Redesigning a minibinder for an IPExxxVDY family protein

Target, an IPExxxVDY family protein from a Bacteroidales bacterium: MAASKKQILKDEPTEFKLLAIASSLSISQMAWNINRACTFSLSHNTELEDILGFPSFTDRQTYAGRVITLIGNKVTGKVLHAKLSNIDFLMEISGNTDEQFIADTLKQLKTINGIQVITQVQPSFLKLKEPYCVE

Starting binder: MSDLEEVKREIRELFEENVADKGRYLEQIFDVVDQPLDPEDYEAKAKLIKSIMSSAASKASRRFHRENRRLIRRLLEEVRRR

Nothing here was measured: all structures and binding effects are computational predictions.

1. Q: The binder's Q28, in helix 2, lies against target I27 and S28, while D41 and A44, in helix 3, rest on target W32, with D41 also pairing with target R36. Might Q28→Y + D41→E + A44→Q wreck binding?

A: No, predicted binding stays about level, so the start remains the working design. The larger Y28 adds target H44, E49 and F57, E41 keeps the old contacts, and Q44 hydrogen-bonds to the backbone of target N35. Binder D38 loses its salt bridge to target R36, possibly offsetting these gains.

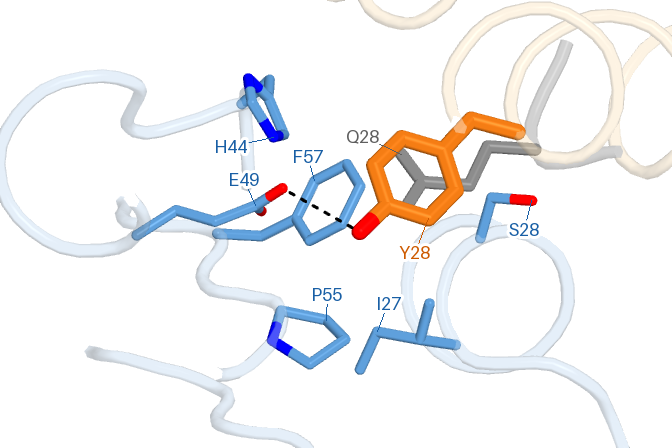
Q28→Y near target I27, S28, H44, E49 and F57, with the old side chain gray, the new one orange and target residues blue. In every panel, a dashed line is a polar contact in that particular model; the discussion ignores those that don't recur across predictions.

2. Q: Loop residue Q35 touches target Q29, W32 and N33. In helix 3, S51 hydrogen-bonds to the backbone of target H44 and S58 grazes target T46. What is Q35→T + S51→T + S58→V likely to do?

A: Likely diminish binding greatly, and no reliable complex emerges. All three new side chains branch near the backbone, so T35 may lack reach or T51 may crowd a close contact.

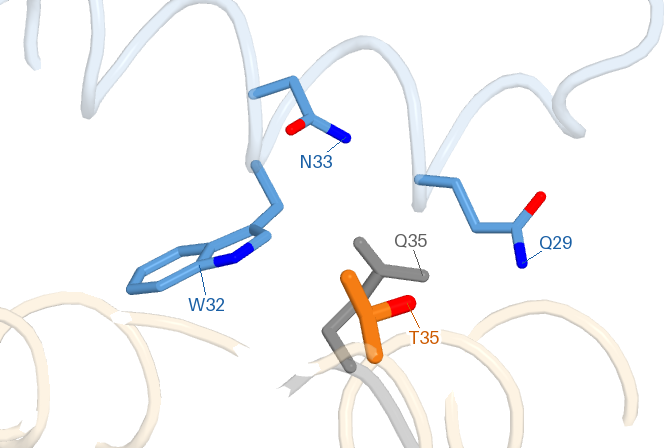
Q35→T overlaid on the earlier pose, near target Q29, W32 and N33.

3. Q: The binder's R24 and K59 form salt bridges with target E49 and D50, K47 hydrogen-bonds to target S41, and S55 to target H44 and T46. Should I expect R24→L + K47→H + S55→T + K59→D to boost binding?

A: No, expect a steep decline, with no trustworthy placement. Two positive charges disappear and D59 would face another acid, a plausible but unisolated cause.

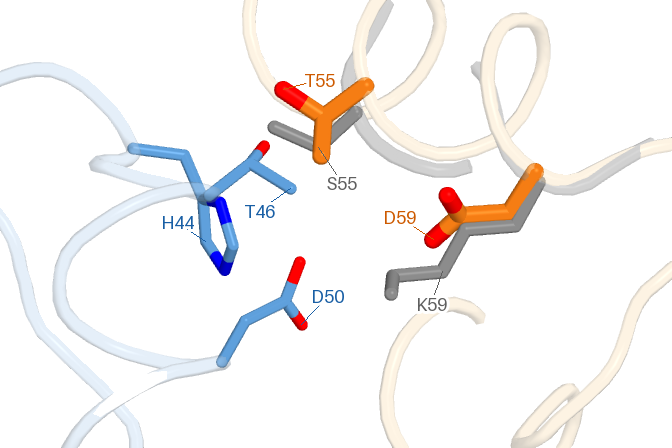
S55→T + K59→D overlaid on the earlier pose, near target H44, T46 and D50.

4. Q: R24 pairs with target E49, Q28 meets target I27 and S28, and L48 nestles against target A31, W32 and F57. Is R24→A + Q28→L + L48→P better, worse or equivalent?

A: Much worse in the prediction, which cannot settle the binder in place. Proline lacks the backbone hydrogen a helix needs, so P48 may distort helix 3 while giving up hydrophobic contact.

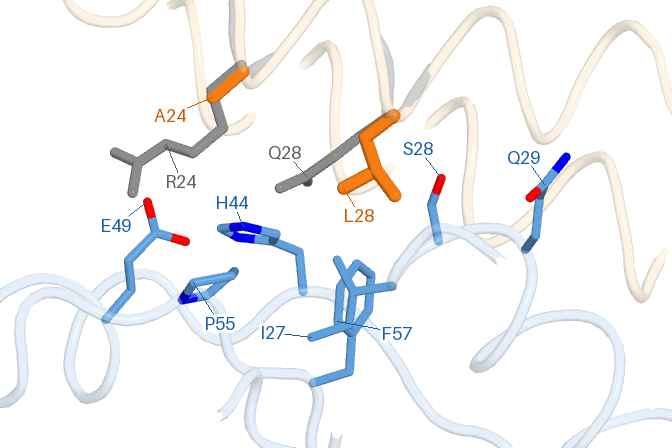
Q28→L + R24→A overlaid on the earlier pose, near target I27, S28, E49 and F57.

5. Q: Q35 hydrogen-bonds to target N33 and S55 to target H44 and T46, while N68, in helix 4, has no lasting target contact. Should I worry about Q35→M + S55→G + N68→F?

A: No, it seems to leave predicted binding alone, and the working design stands. M35 loses the hydrogen bond but still covers target Q29 and W32, suggesting that length matters here. G55 hardly reaches its partners and F68 stays clear, while binder Y25 gains target H44 and E49, perhaps compensating.

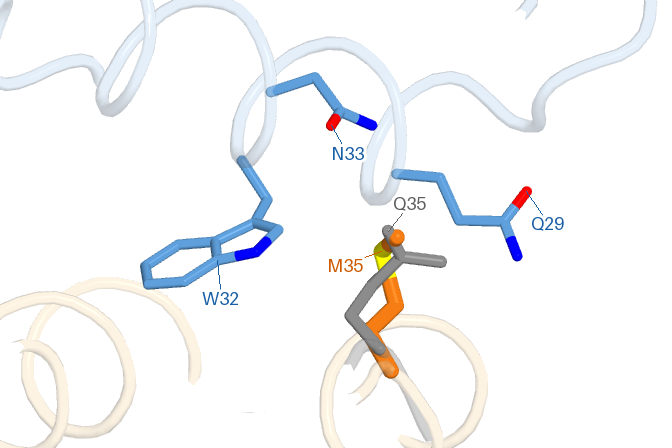
Q35→M near target Q29, W32 and N33.

6. Q: R24 and D41 pair with target E49 and R36, and K45 lies along target W32. How is R24→Y + D41→E + K45→L likely to affect binding?

A: Likely diminish it. E41 and L45 preserve their contacts, but uncharged Y24 only brushes target E49. Although binder Y25 gains contacts, Q28 and D31 lose hydrogen bonds to target S28 and S26, so helix 2 may sit less well.

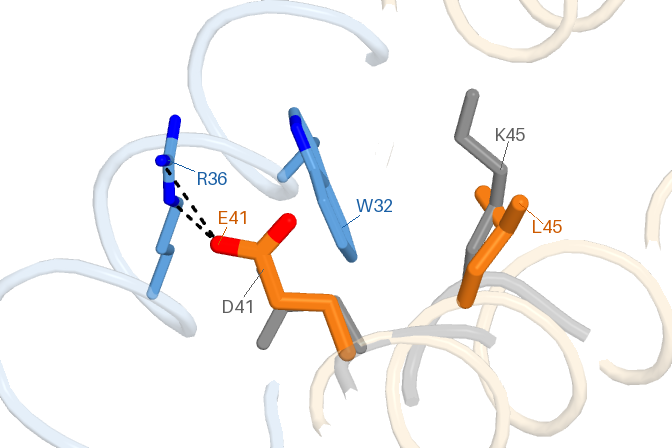
D41→E + K45→L near target W32 and R36.

7. Q: Y25 skims target H44 and E49, S51 sits against target S43 and H44, and I52 meets target F57. Should Y25→R + S51→P + I52→F boost binding?

A: No, a large decline is predicted, and the binder's position becomes uncertain. P51 removes a hydrogen-bonding hydroxyl and could kink helix 3, and F52 may be too bulky.

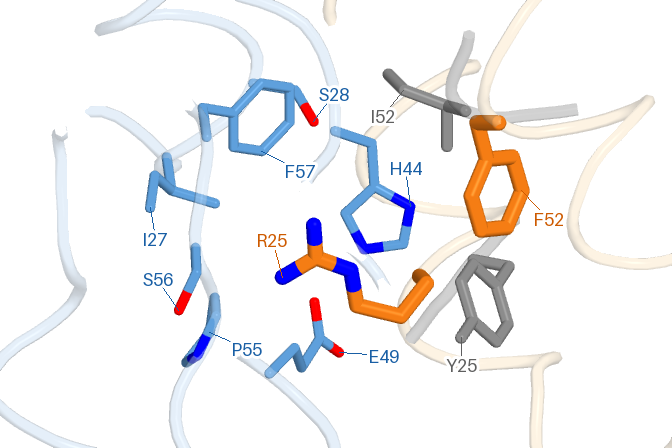
Y25→R + I52→F near target H44, E49 and F57.

8. Q: D31 hydrogen-bonds to target S26 and Q35 to target N33, while V32 and I52 touch target S28 and F57 respectively. Is D31→L + V32→L + Q35→I + I52→F better, worse or equivalent?

A: Far worse, by prediction, with no dependable complex. Two polar partners become hydrocarbons and two packed residues grow, so lost hydrogen bonds and crowding are both candidates.

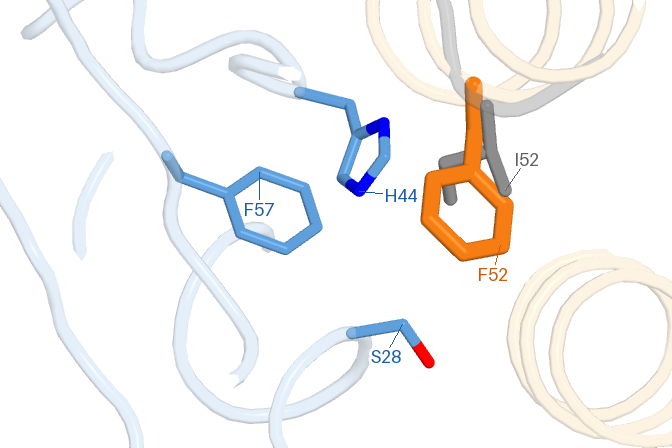
I52→F near target S28, H44 and F57.

9. Q: Q35 contacts target Q29, W32 and N33, S58 just reaches target T46, and H65, in helix 4, has no regular partner. Could Q35→E + S58→K + H65→L spoil binding?

A: No, it should enhance it, and this variant becomes the working design. E35 retains glutamine's length and hydrogen-bonds to target Q29, the longer K58 settles on target T46, and L65 stays off the interface. Binder Y25 engages target E49 as R24 lets go. Better reach may help, though the credit cannot be divided.

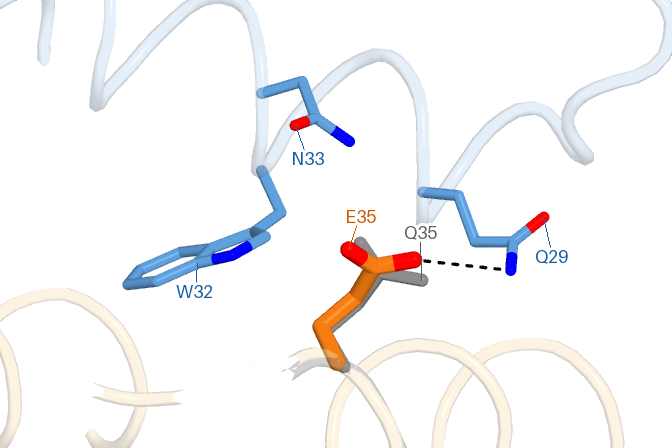
Q35→E near target Q29, W32 and N33.

10. Q: E35 and L37, in the loop, both touch target W32, as does L48, which also meets target A31 and F57. What is E35→A + L37→P + L48→E likely to do?

A: Likely weaken binding severely, leaving no credible arrangement. E48 would push a charge into a hydrophobic patch, and the other replacements may strip cover from target W32.

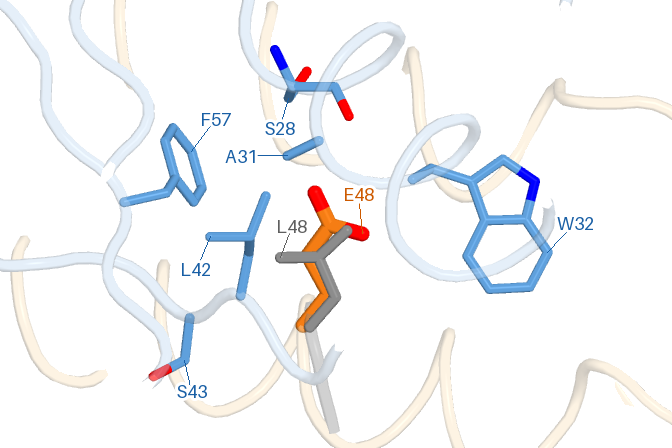
L48→E overlaid on the earlier pose, near target A31, W32 and F57.

11. Q: R24 now lacks a stable partner, Q28 rests on target I27 and S28, and D41 on target W32 and R36. Should I expect a boost from R24→K + Q28→Y + D41→E?

A: Yes, a boost is likely, and all three are carried forward. K24 and E41 restore salt bridges to target E49 and R36. Y28 spreads over target H44 and F57 and hydrogen-bonds to target E49, which binder Y25 releases. Y28 and E41 brought no net gain in variant 1, so their value may depend on the surrounding sequence.

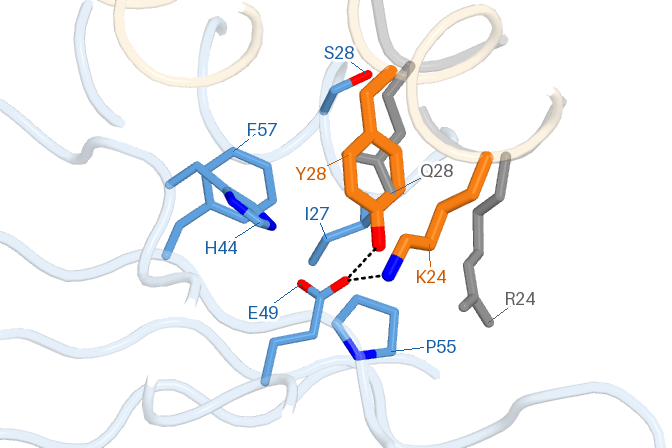
Q28→Y + R24→K near target I27, S28, H44, E49 and F57.

12. Q: L37 leans on target W32, while K22, in helix 2, and S54, in helix 3, make no sustained target contact. Is K22→A + L37→H + S54→A better, worse or equivalent?

A: A better binder is predicted, and it becomes the working design. H37 stays on target W32, which gains a backbone hydrogen bond with binder P36. Neither alanine engages the target, but they may steady their helices. The contacts explain this only partly.

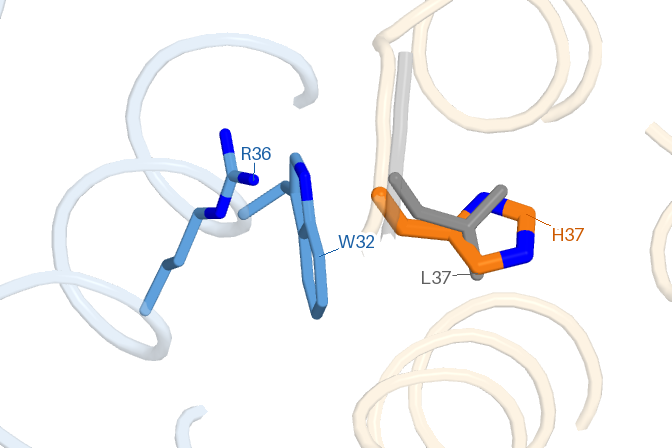
L37→H near target W32 and R36.

13. Q: E35 now hydrogen-bonds to target Q29 and N33, S51 to the backbone of target H44, and K58 pairs with target E47. Should E35→V + S51→T + K58→S worry me?

A: Yes, binding is predicted to worsen sharply, with no convincing fit. V35 cannot make those side-chain hydrogen bonds, and S58 forfeits the salt bridge. As in variant 2, a short branched residue at 35 accompanies T51, so their effects remain entangled.

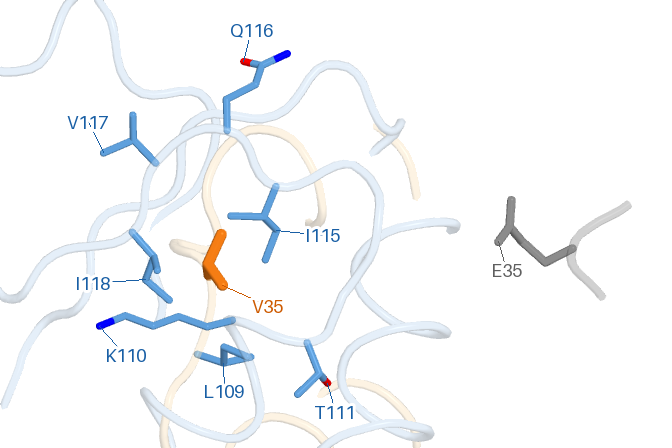
E35→V overlaid on the earlier pose, with target L109, K110, T111 and I115 drawn.

14. Q: D31 hydrogen-bonds to target S26, H37 touches target W32, and K47 bonds to target S41 and Q61. What would D31→V + H37→L + K47→R likely do?

A: Likely diminish binding. V31 retains only its contact with target Q29, and R47 scarcely reaches target S41. L37 still meets target W32, but the loop loses hydrogen bonds to target W32 and N33. These polar losses probably add up.

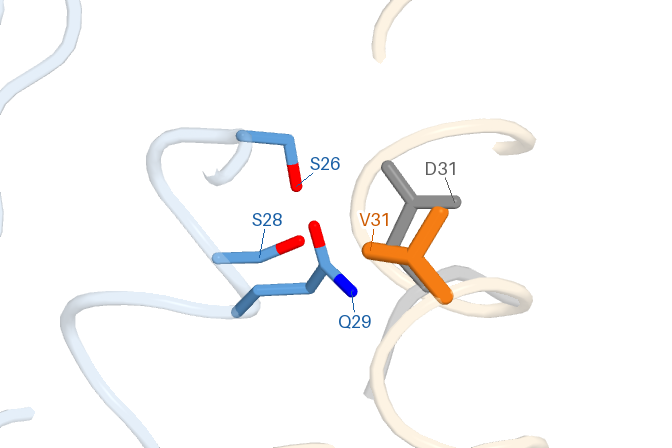
D31→V near target S26, S28 and Q29.

15. Q: E35 spans target Q29, W32 and N33, P36 makes a backbone hydrogen bond with target W32, and K58 meets target T46 and E47. Should E35→D + P36→V + K58→F boost binding?

A: No, expect a decline. D35 keeps the charge but bonds only to target W32, apparently too short for the rest. V36 and binder H37 lose hold of that tryptophan, and F58 has no charge to offer target E47.

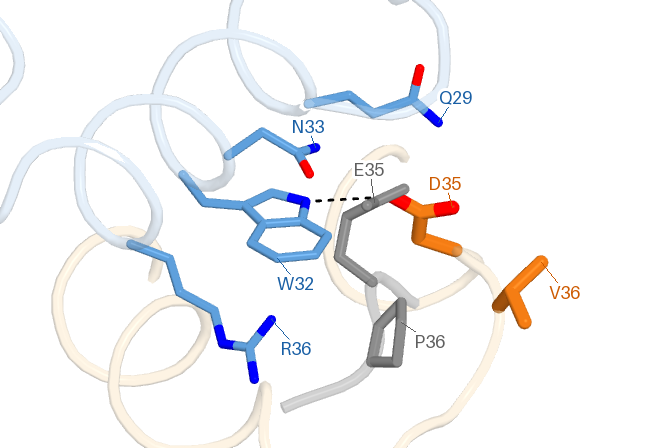
E35→D + P36→V near target Q29, W32, N33 and R36.

16. Q: D31 hydrogen-bonds to target S26, E35 to target Q29 and N33, and K47 to target S41 and Q61. Is D31→N + E35→L + K47→M better, worse or equivalent?

A: Much worse, the prediction says, and it yields no firm placement. Three charges vanish, and L35 and M47 cannot replace the polar tips, which may undo several anchors together.

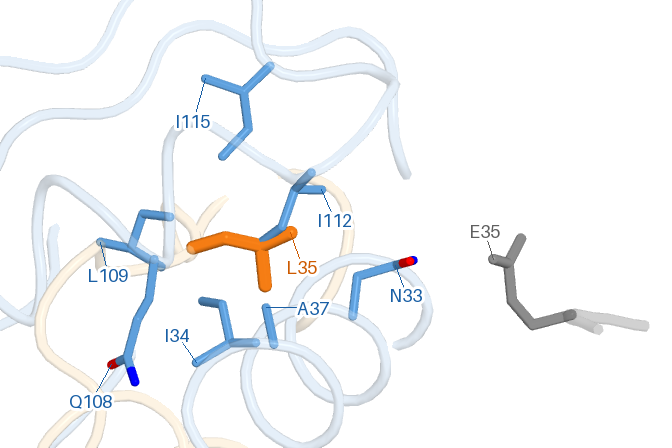
E35→L overlaid on the earlier pose, with target N33, I34, A37 and L109 drawn.

17. Q: A44 touches target W32, whereas E6, in helix 1, and R63 and N68, in helix 4, have no consistent target contact. Might E6→R + A44→Q + R63→E + N68→M wreck binding?

A: No, it should enhance it, giving a new working design. Q44 keeps target W32 and extends to hydrogen-bond with the backbone of target N35. The others remain off the interface, but Q44 also appeared in the neutral variant 1, so they may contribute indirectly.

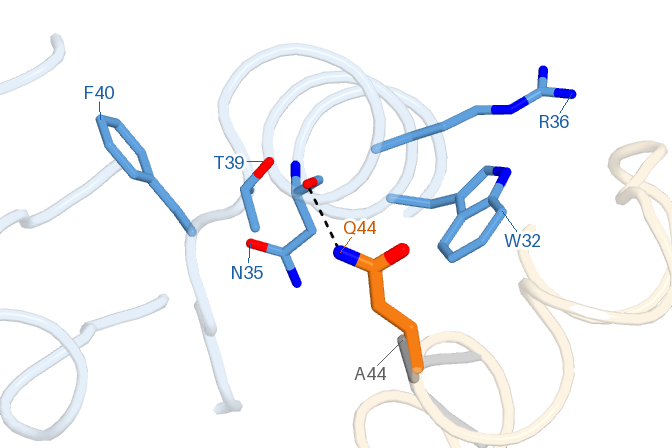
A44→Q near target W32, N35 and R36.

18. Q: K24 pairs with target E49, while loop residues P36 and D38 now only graze target R36, with P36 also brushing target W32. What is K24→R + P36→R + D38→R likely to do?

A: Likely little, so the working design is retained. R24 preserves the salt bridge, the new arginine at 36 makes a backbone hydrogen bond with target R36, and R38 finds no steady partner. Either positive residue seems adequate at 24.

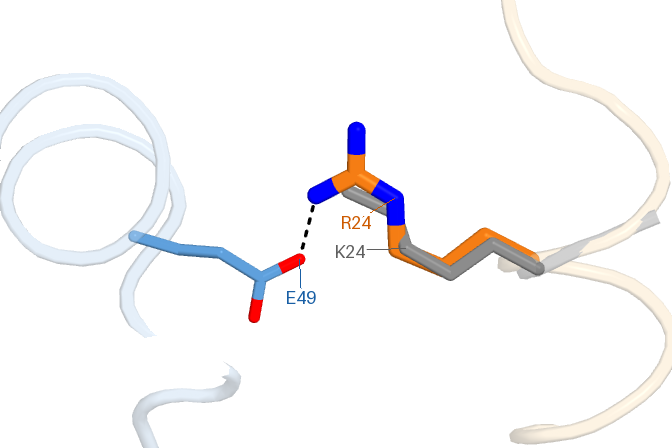
K24→R beside target E49.

The best design overall is variant 17, which accumulates the replacements of variants 9, 11, 12 and 17. Its interface is modelled with confidence, and it is predicted to bind far better than the start.

Final binder: MSDLERVKREIRELFEENVADAGKYLEYIFDVVDEPHDPEEYEQKAKLIKSIMASAAKKASREFLREMRRLIRRLLEEVRRR

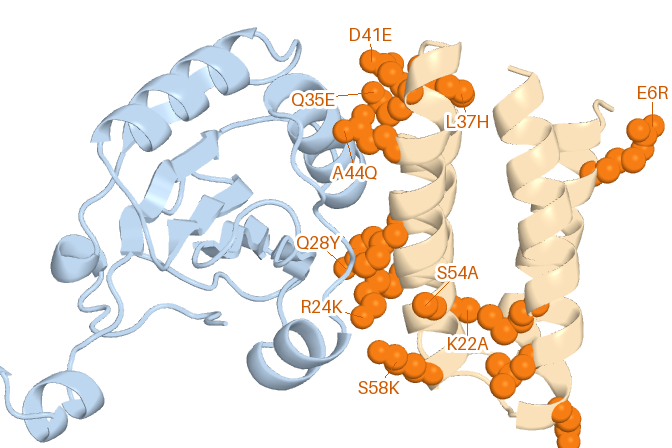
The final complex, with the target pale blue, the binder pale orange and side chains that differ from the start as orange spheres.

What does this target want? Since replacements always came in groups, each preference is an inference. The predictions favor a hydrophobic center, with binder L48 and I52 against target F57 and the binder's H37, E41, Q44, K45 and L48 gathered around target W32. Tyrosine suits binder position 28, where it covers target I27, H44 and F57 and hydrogen-bonds to target E49.

Around this center they favor complementary charges: binder K24, K58 and K59 facing target E49, E47 and D50, and binder E41 facing target R36. Binder position 35 appears to need a long, unbranched side chain, preferably glutamate. The binder's D31, K47 and small S51 supply hydrogen bonds worth keeping, while S55 seems more dispensable.

The predictions disfavor proline at binder positions 48 and 51, an acid at 48 or 59, extra bulk at 51 or 52, and short or branched side chains at 35.